Biochemist: A loop glutamate stands out at this site on the nucleotide excision repair protein of Pseudomonas otitidis, flanked by two leucines. Our binder is an antibody Fv.

The target is: MAPDIPQDEDERWEWVKYQLRTRGHSLAEVARRLGVSSAAVKNAKRQPYPRVERAIAALLELAPAQLWPERRHPTLGTTGPSTASNVRTTVASDEED

The starting design is: VH: QVQLQQPGTDLVKPGASVKLSCKASGYTDNVYKIHWVKQRPGQGLEWIGNILFFLGIINQNEKFKNKATLTVDKSSSTAYMHLSSLTSEDSAVYYCAIPPISGNYWGQGTTLTVSS VL: DIVMTQSQKFMSTSVGDRVSVTCKASQNVGNRLAWYQQKPGQSPKALIYSASNRHSGVPDRFTGSGSGTDFTLTISDVQSEDLTEYFCEQSIQATATFGGGTKLEIK

Backbone model:
């Protein structure tokens, strides 16, 4: 049985850390590969951070929208259906967009 | 939309090497992983490996560890597969693809012929 | 490595029939299973992801089912364009593997 991804922010973050470890990965590795601090990676726990979200999702063989359905996720080169609402929290401090 | 562009054919001699390319064009900000797949005439699909574009992480089928080397050039949004010590067994169509959960994007494939 | 087995390389069917293509994983892959269709001379096309989710534009007659180790692609009301080849793929690990393929042929 495939486990449901927790929707609670704290439970989901622990689930992500566990899943990364079972696959031989870690958030520290994500930080190193992206060239950012571990503290910066932790920001994805509570706020949209698309680069970190995509990196984590890729390592878990998931789409970012499966992990964070409440966040906005642009589709590859097309206007596809959104799987989640993208309201209030989209005013994140991340300026990479 | 994303398009994966591959050269249509390549003809090489046994013992040589070749570098196959797969250029991602269109809206590519979300292209995170590229798979490489081999298909010999009349046969099934054989996964060679993938490269996580921005992370530089390579996962590869053990069968191809001494045959294929995967790289990317981020500035040109191009993935490469270097095949070495070519033999007639390497004659095949080689596809690049984005994982199905991220979309349904396959290159048209490069037909590689290793001349006898 | 996870071995994906499609035990039938060829299956005979007729237009209008219902046919089921099976795929067995050597170990539990959860729902991380995709189905592809490939017509001669063309690139593969993903039909199903996550075991049972149809890709956009895939007709309702294609249904994926199963979890864990046993998976099925069912085609109801087979059309002539469906008489081609189908592959399964697991993606639960960082390494992926394909099944050997099943070709549907006219009976």
């Amino acid at each position: 049985m495939a486990p449901d991804i927790p929707q609670d922010e704290d439970e989901r973050w622990e689930w992500v850390k566990y899943q990364l470890r079972t696959r031989g990965h870690s958030l520290a590795e994500v930080a190193r590969r992206l060239g950012v601090s571990s503290a910066a990676v932790k920001n994805a726990k509570r706020q949209p951070y698309p680069r970190v979200e995509r990196a984590i999702a890729a390592l878990l063989e998931l789409a970012p929208a499966q992990l964070w359905p409440e966040r906005r996720h642009p589709t590859l080169g097309t206007t596809g259906p959104s799987t989640a609402s993208n309201v209030r929290t989209t005013v994140a401090s991340d300026e990479e967009d | 939309q994303v398009q994966l562009q591959q050269p249509g054919t390549d003809l090489v001699k046994p013992g040589a090497s070749v570098k196959l390319s797969c250029k991602a064009s269109g809206y590519t900000d979300n292209v995170y992983k590229i798979h490489w797949v081999k298909q010999r005439p009349g046969q099934g699909l054989e996964w060679i490996g993938n490269i996580l574009f921005f992370l530089g992480i390579i996962n590869q089928n053990e069968k191809f560890k001494n045959k294929a080397t995967l790289t990317v050039d981020k500035s040109s949004s191009t993935a490469y597969m270097h095949l070495s010590s070519l033999t007639s067994e390497d004659s095949a169509v080689y596809y690049c693809a984005i994982p199905p959960i991220s979309g349904n994007y396959w290159g048209q494939g490069t037909t590689l012929t290793v001349s006898s | 490595d996870i071995v994906m087995t499609q035990s039938q390389k060829f299956m005979s069917t007729s237009v209008g029939d219902r046919v089921s293509v099976t795929c067995k994983a050597s170990q539990n892959v959860g729902n991380r299973l995709a189905w592809y269709q490939q017509k001669p001379g063309q690139s593969p096309k993903a039909l199903i992801y996550s075991a049972s989710n149809r890709h956009s534009g895939v007709p309702d007659r294609f249904t994926g089912s199963g979890s864990g180790t046993d998976f099925t692609l069912t085609i109801s009301d087979v059309q002539s364009e469906d008489l081609t080849e189908y592959f399964c793929e697991q993606s639960i690990q960082a390494t992926a593997t394909f099944g050997g393929g099943t070709k549907l042929e006219i009976k």

Structural biologist: That is Glu61, salt-bridged to HC Lys33. HC and LC mark the binder's heavy and light chains, each numbered sequentially; unmarked residues are the target's. Every structure and change in binding here is a prediction, not a measurement.

Biochemist: Does the antibody bind better with HC Tyr32→Trp?

Structural biologist: No, it is predicted to bind about like the start, our initial baseline. The CDR-H1 tyrosine rests against Arg54, whereas tryptophan only grazes Arg54 and Ala58. The pose shifts, and HC Asn30 loses its hydrogen bond to Arg54.

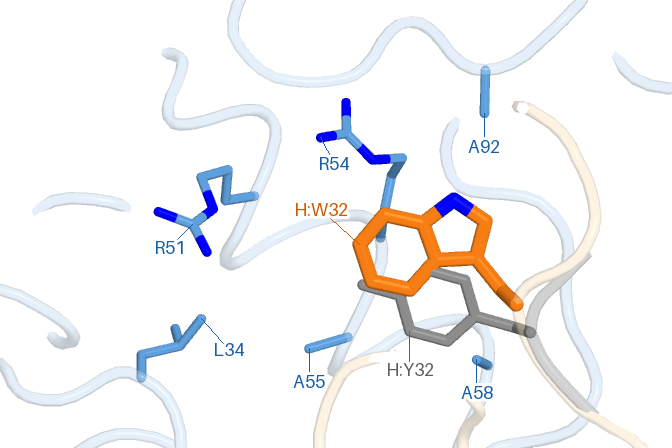
HC Tyr32→Trp near Arg54 and Ala58, with the old side chain gray, the new orange and target residues blue. These views use one predicted model apiece and draw its polar contacts as dashes; a bond that most other predictions lack is treated as absent in the text.

Biochemist: How does LC Ile92→Val compare with the baseline?

Structural biologist: Predicted binding is weaker. This CDR-L3 isoleucine hydrogen-bonds to Arg23 through its backbone. Valine could too, so that contact doesn't explain the loss, and the mutant has no reliable pose.

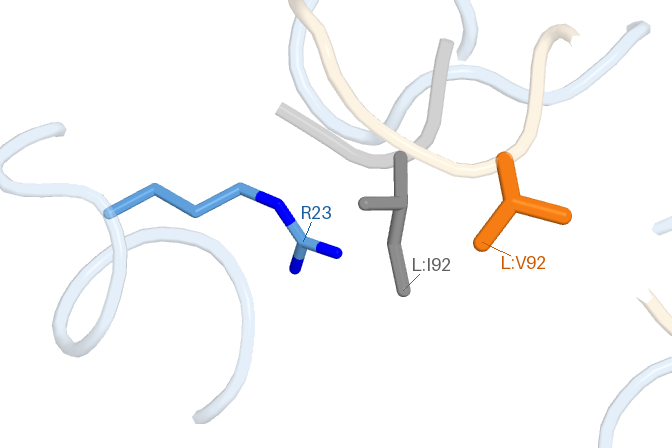
LC Ile92→Val beside Arg23.

Biochemist: Is the mutant with HC Asn30→Tyr, HC Pro99→Lys, HC Ser102→Gly and LC Ile92→Phe tighter or looser?

Structural biologist: Looser, as modelled, and its placement is uncertain. HC Asn30 hydrogen-bonds to Arg54 in the baseline, but the tryptophan mutant loses that bond without penalty, so the cause may lie elsewhere.

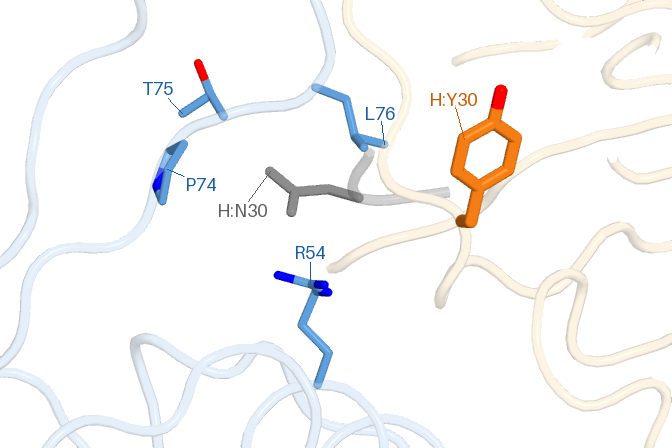
HC Asn30→Tyr laid onto the earlier pose, near Arg54 and Leu76.

Biochemist: Do HC Asp29→Glu, HC Tyr32→Asn, HC Leu52→Ile and LC Ser50→Ala improve binding?

Structural biologist: No, it computes about the same. Isoleucine keeps leucine's packing against Ala58 and Leu59. HC positions 29, 30 and 32 let go of Arg54, while HC Phe54 settles against Arg54 and Ala55, perhaps compensating.

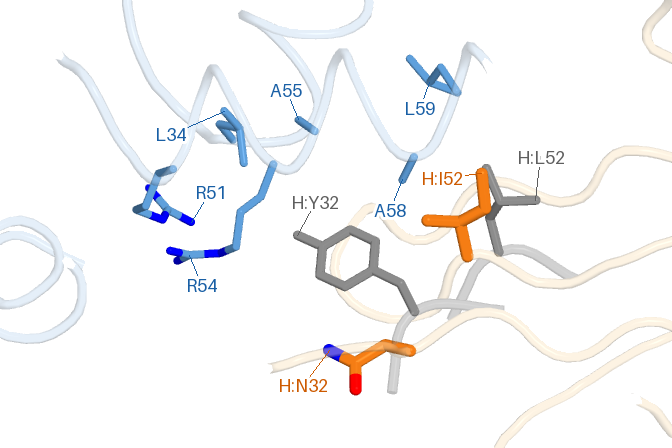
HC Leu52→Ile and HC Tyr32→Asn near Arg54, Ala58 and Leu59.

Biochemist: Describe binding with HC Tyr27→Arg, HC Phe54→Ile, HC Leu55→His and LC Ala94→Ser.

Structural biologist: It is predicted to be far weaker, with no dependable structure. In the baseline, HC Leu55 of CDR-H2 nestles among Arg33, Leu34, Ala55 and Leu59. Histidine may fit that largely nonpolar patch poorly, but the other edits could equally be responsible.

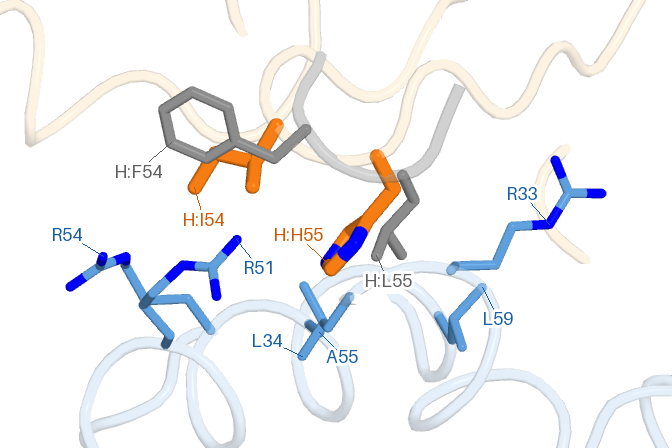
HC Leu55→His and HC Phe54→Ile laid onto the earlier pose, near Arg33, Leu34 and Leu59.

Biochemist: Tighter or looser with HC Tyr27→Asn, HC Asp29→Glu, HC Ile101→Glu and HC Ser102→Gly?

Structural biologist: Much looser, by prediction. HC Ile101 in CDR-H3 lies against Leu62, Ala63 and Gln66, where burying a charge could be costly. With several edits and no trustworthy pose, that remains an inference.

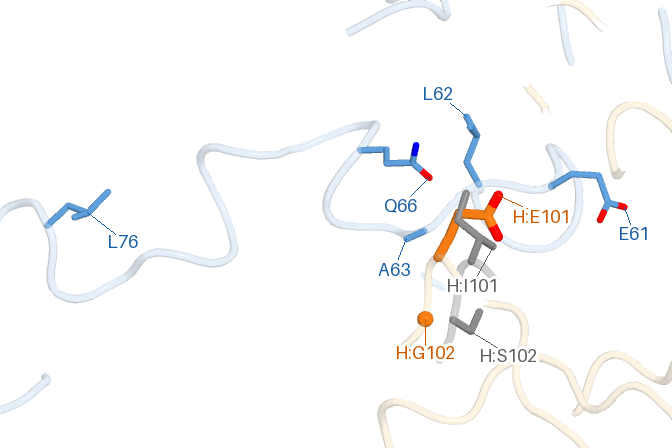
HC Ile101→Glu and HC Ser102→Gly near Leu62, Gln66 and Leu76.

Biochemist: Does LC Ile92→Lys bind better?

Structural biologist: No, expected binding is about the same. Lysine keeps the backbone hydrogen bond to Arg23, which needs no particular side chain. Elsewhere, HC Asn30 loses contact with Arg54.

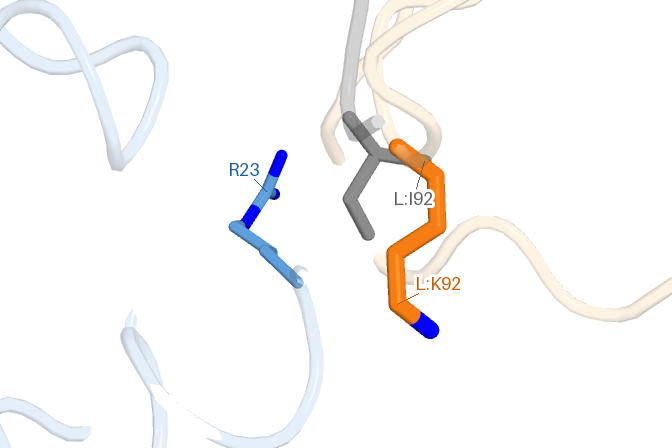
LC Ile92→Lys beside Arg23.

Biochemist: How do HC Tyr32→Lys, HC Leu52→Tyr, HC Ile98→Leu and LC Gln93→Asn fare together?

Structural biologist: Modelled binding is far weaker, and the new contacts are uncertain. Lysine might repel Arg54, where tyrosine was packed, and a ring at HC 52 might crowd Ala58 and Leu59. Neither effect is isolated.

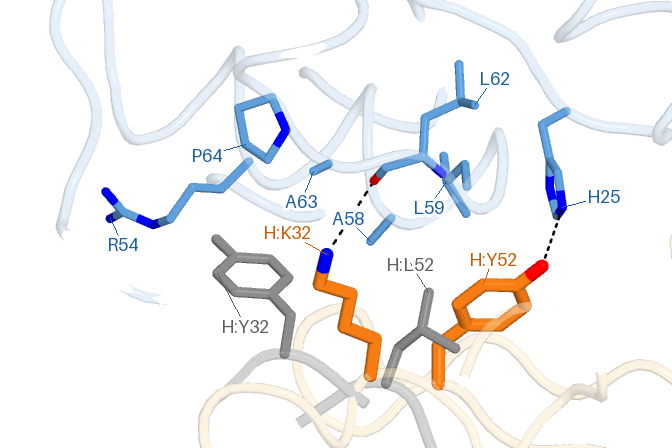
HC Tyr32→Lys and HC Leu52→Tyr near Arg54, Ala58 and Leu59.

Biochemist: Is LC Ala94→Tyr tighter or looser than the baseline?

Structural biologist: Far looser in the prediction. This CDR-L3 alanine just brushes Glu61. There may be no room for an aromatic ring, though the mutant gives no firm pose to confirm that.

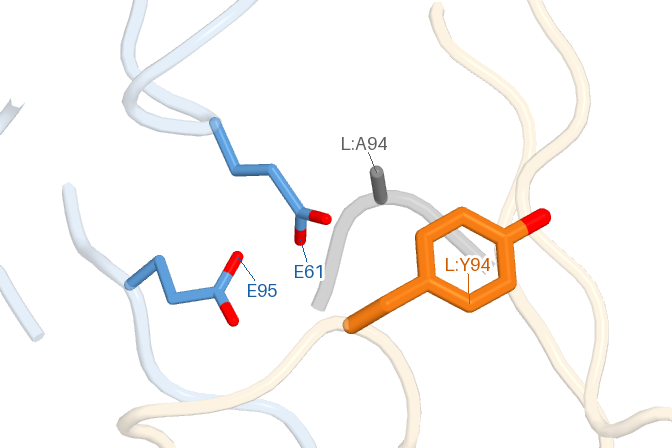
LC Ala94→Tyr near Glu61.

Biochemist: Is binding better with HC Tyr27→Met, HC Tyr32→Asp, HC Lys33→Met and HC Ile101→Ser?

Structural biologist: No, it is predicted to be far worse, without a settled pose. Methionine cannot reproduce HC Lys33's salt bridge to Glu61 or its hydrogen bond to Ala58's backbone, and serine offers Leu62 less nonpolar surface. Any of the edits could contribute.

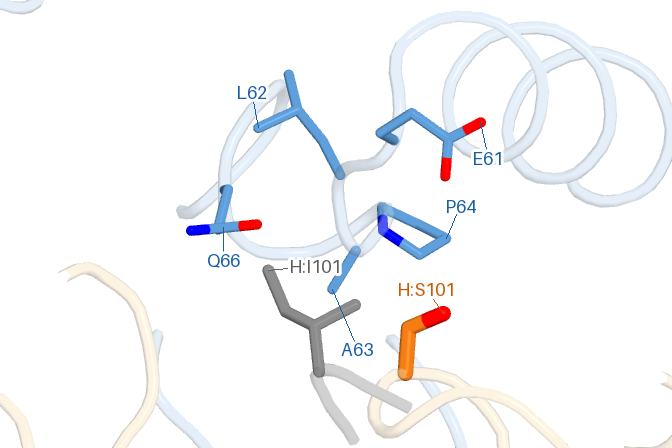
HC Ile101→Ser laid onto the earlier pose, near Leu62, Ala63 and Gln66.

Biochemist: How does HC Ile101→Val compare?

Structural biologist: It is predicted to bind more tightly, and becomes the baseline. Valine keeps Leu62 but releases Ala63 and Gln66. HC Asn50 gains a hydrogen bond to Glu61, and HC Asp29 replaces HC Asn30 against Arg54. A smaller, still nonpolar side chain may let neighbouring loops seat better.

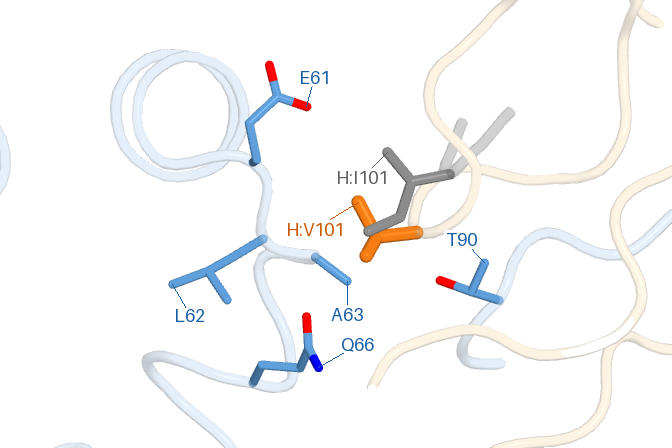
HC Ile101→Val near Glu61, Leu62, Ala63 and Gln66.

Biochemist: Is LC His55→Ser tighter or looser?

Structural biologist: Tighter, as computed, so it is carried forward. Neither residue at this CDR-L2 position steadily touches the target, suggesting an indirect effect. The pose shifts, and HC Lys33 gains packing against Leu59 and a hydrogen bond to its backbone, despite approaching positively charged Arg23.

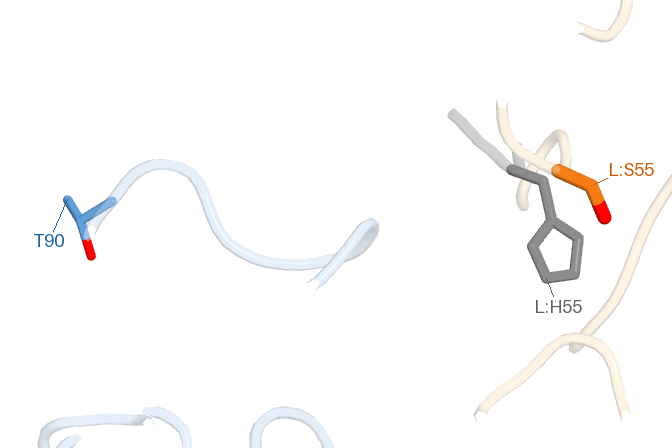
LC His55→Ser with target Thr90.

Biochemist: Do HC Phe54→Leu, HC Ile57→Leu, HC Pro99→Arg and LC Ile92→Phe improve binding?

Structural biologist: Yes, predicted binding improves, and all four join the baseline. Where proline only skims Glu61, arginine lies against it and forms a salt bridge. In a shifted pose, HC Leu54 keeps Arg51 but loses Leu34, HC Leu57 retains His25, Glu29, Arg33 and Leu59, and LC Phe92 preserves the backbone bond to Arg23. The salt bridge is a plausible cause, but no mutant isolates it.

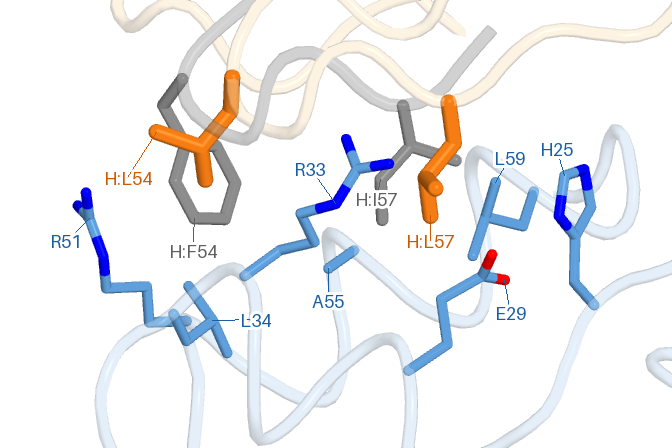
HC Ile57→Leu and HC Phe54→Leu near His25, Arg33, Arg51 and Leu59.

Biochemist: Describe binding with HC Leu55→Asp.

Structural biologist: Expected affinity roughly matches the baseline, which keeps leucine. Packing against Val30, Arg33 and Leu34 disappears, along with a backbone bond to Arg33, and aspartate sits near like-charged Glu29. The pose shifts, however, and new contacts, including HC Lys33 with His25 and HC Leu54 with Arg33, may compensate.

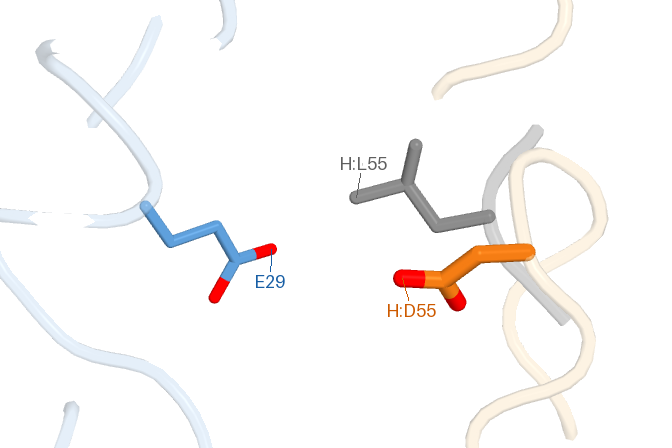
HC Leu55→Asp near Glu29, with the old binder laid onto the new pose.

Biochemist: Is HC Val31→Asp tighter or looser?

Structural biologist: Looser, as modelled. The CDR-H1 valine touches Arg54 and Ala55; aspartate gives up Ala55 and salt-bridges Arg54. The pose moves, and HC Lys33 loses its bonds to Ala58 and Glu61, which probably outweighs the gain.

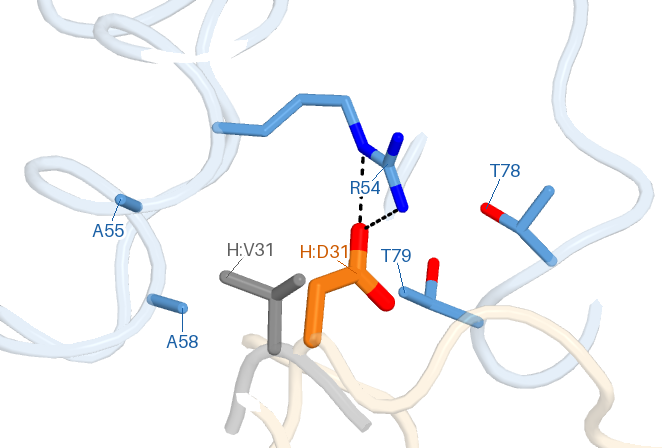
HC Val31→Asp near Arg54, Ala55 and Ala58.

Biochemist: Does HC Asn30→Asp bind better?

Structural biologist: No, the prediction is about the same, so the baseline stands. Asparagine has no steady contact in this baseline, while aspartate salt-bridges Arg51. The cost of stripping water from those charges may cancel their attraction.

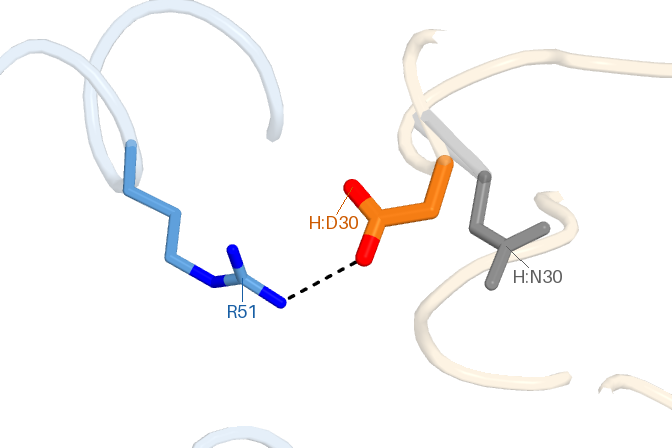
HC Asn30→Asp beside Arg51.

Biochemist: How does the mutant with HC Gly56→Arg, HC Ile58→Phe, HC Arg99→Leu and LC Ser50→Ala compare?

Structural biologist: Its predicted binding is far weaker. Leucine forfeits arginine's salt bridge to Glu61, and alanine loses serine's hydrogen bond to Gln66. The pose shifts and HC Leu54 leaves Arg51, although HC Phe58's backbone bonds to His25. The lost polar contacts are likely contributors, but their effects aren't separated.

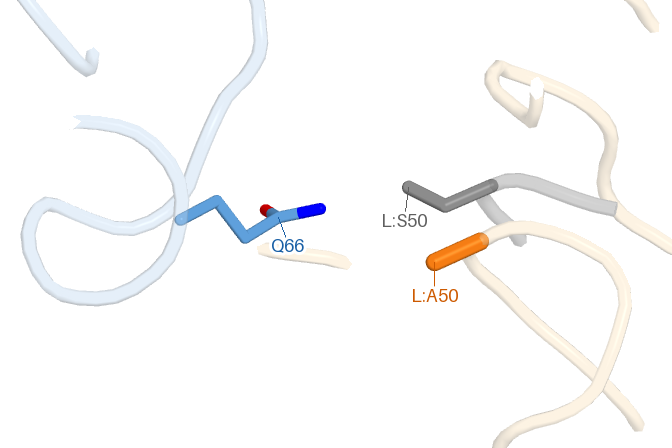
LC Ser50→Ala beside Gln66.

Biochemist: Which design is best overall?

Structural biologist: The one carrying HC Phe54→Leu, HC Ile57→Leu, HC Pro99→Arg, HC Ile101→Val, LC His55→Ser and LC Ile92→Phe. It is predicted to bind far better than the start, with a confidently modelled interface.

Its sequence is: VH: QVQLQQPGTDLVKPGASVKLSCKASGYTDNVYKIHWVKQRPGQGLEWIGNILFLLGLINQNEKFKNKATLTVDKSSSTAYMHLSSLTSEDSAVYYCAIRPVSGNYWGQGTTLTVSS VL: DIVMTQSQKFMSTSVGDRVSVTCKASQNVGNRLAWYQQKPGQSPKALIYSASNRSSGVPDRFTGSGSGTDFTLTISDVQSEDLTEYFCEQSFQATATFGGGTKLEIK

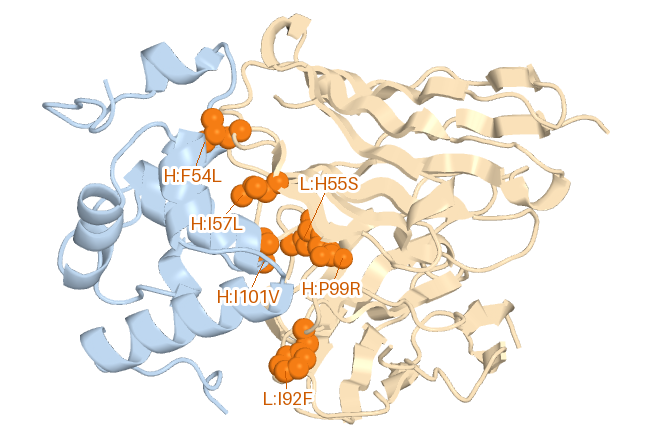
The final complex, with the target pale blue, the binder pale orange and side chains that differ from the start as orange spheres.

Biochemist: So what does this target want from a binder?

Structural biologist: The predictions favor surrounding Glu61 with positive charges, HC Lys33 and HC Arg99, and hydrogen-bond partners, HC His35 and HC Asn50. Nearby, they favor nonpolar side chains: compact HC Val101 against Leu62, and HC Leu52 and HC Leu57 against Leu59. HC Leu55 covers Val30, Arg33 and Leu34, though aspartate is tolerated there. LC Arg32 bonds to the backbone of Leu60 and Glu61, and LC Ser50 to Gln66. LC 92 holds Arg23 through its backbone and accepts several side chains, although valine fares worse.

They disfavor tyrosine at LC 94 and, on evidence from combined edits only, polar residues at HC 101 or removal of either positive partner of Glu61. New salt bridges to Arg51 or Arg54 bring no predicted gain here, and are best avoided where they cost HC Lys33 its hold on Glu61.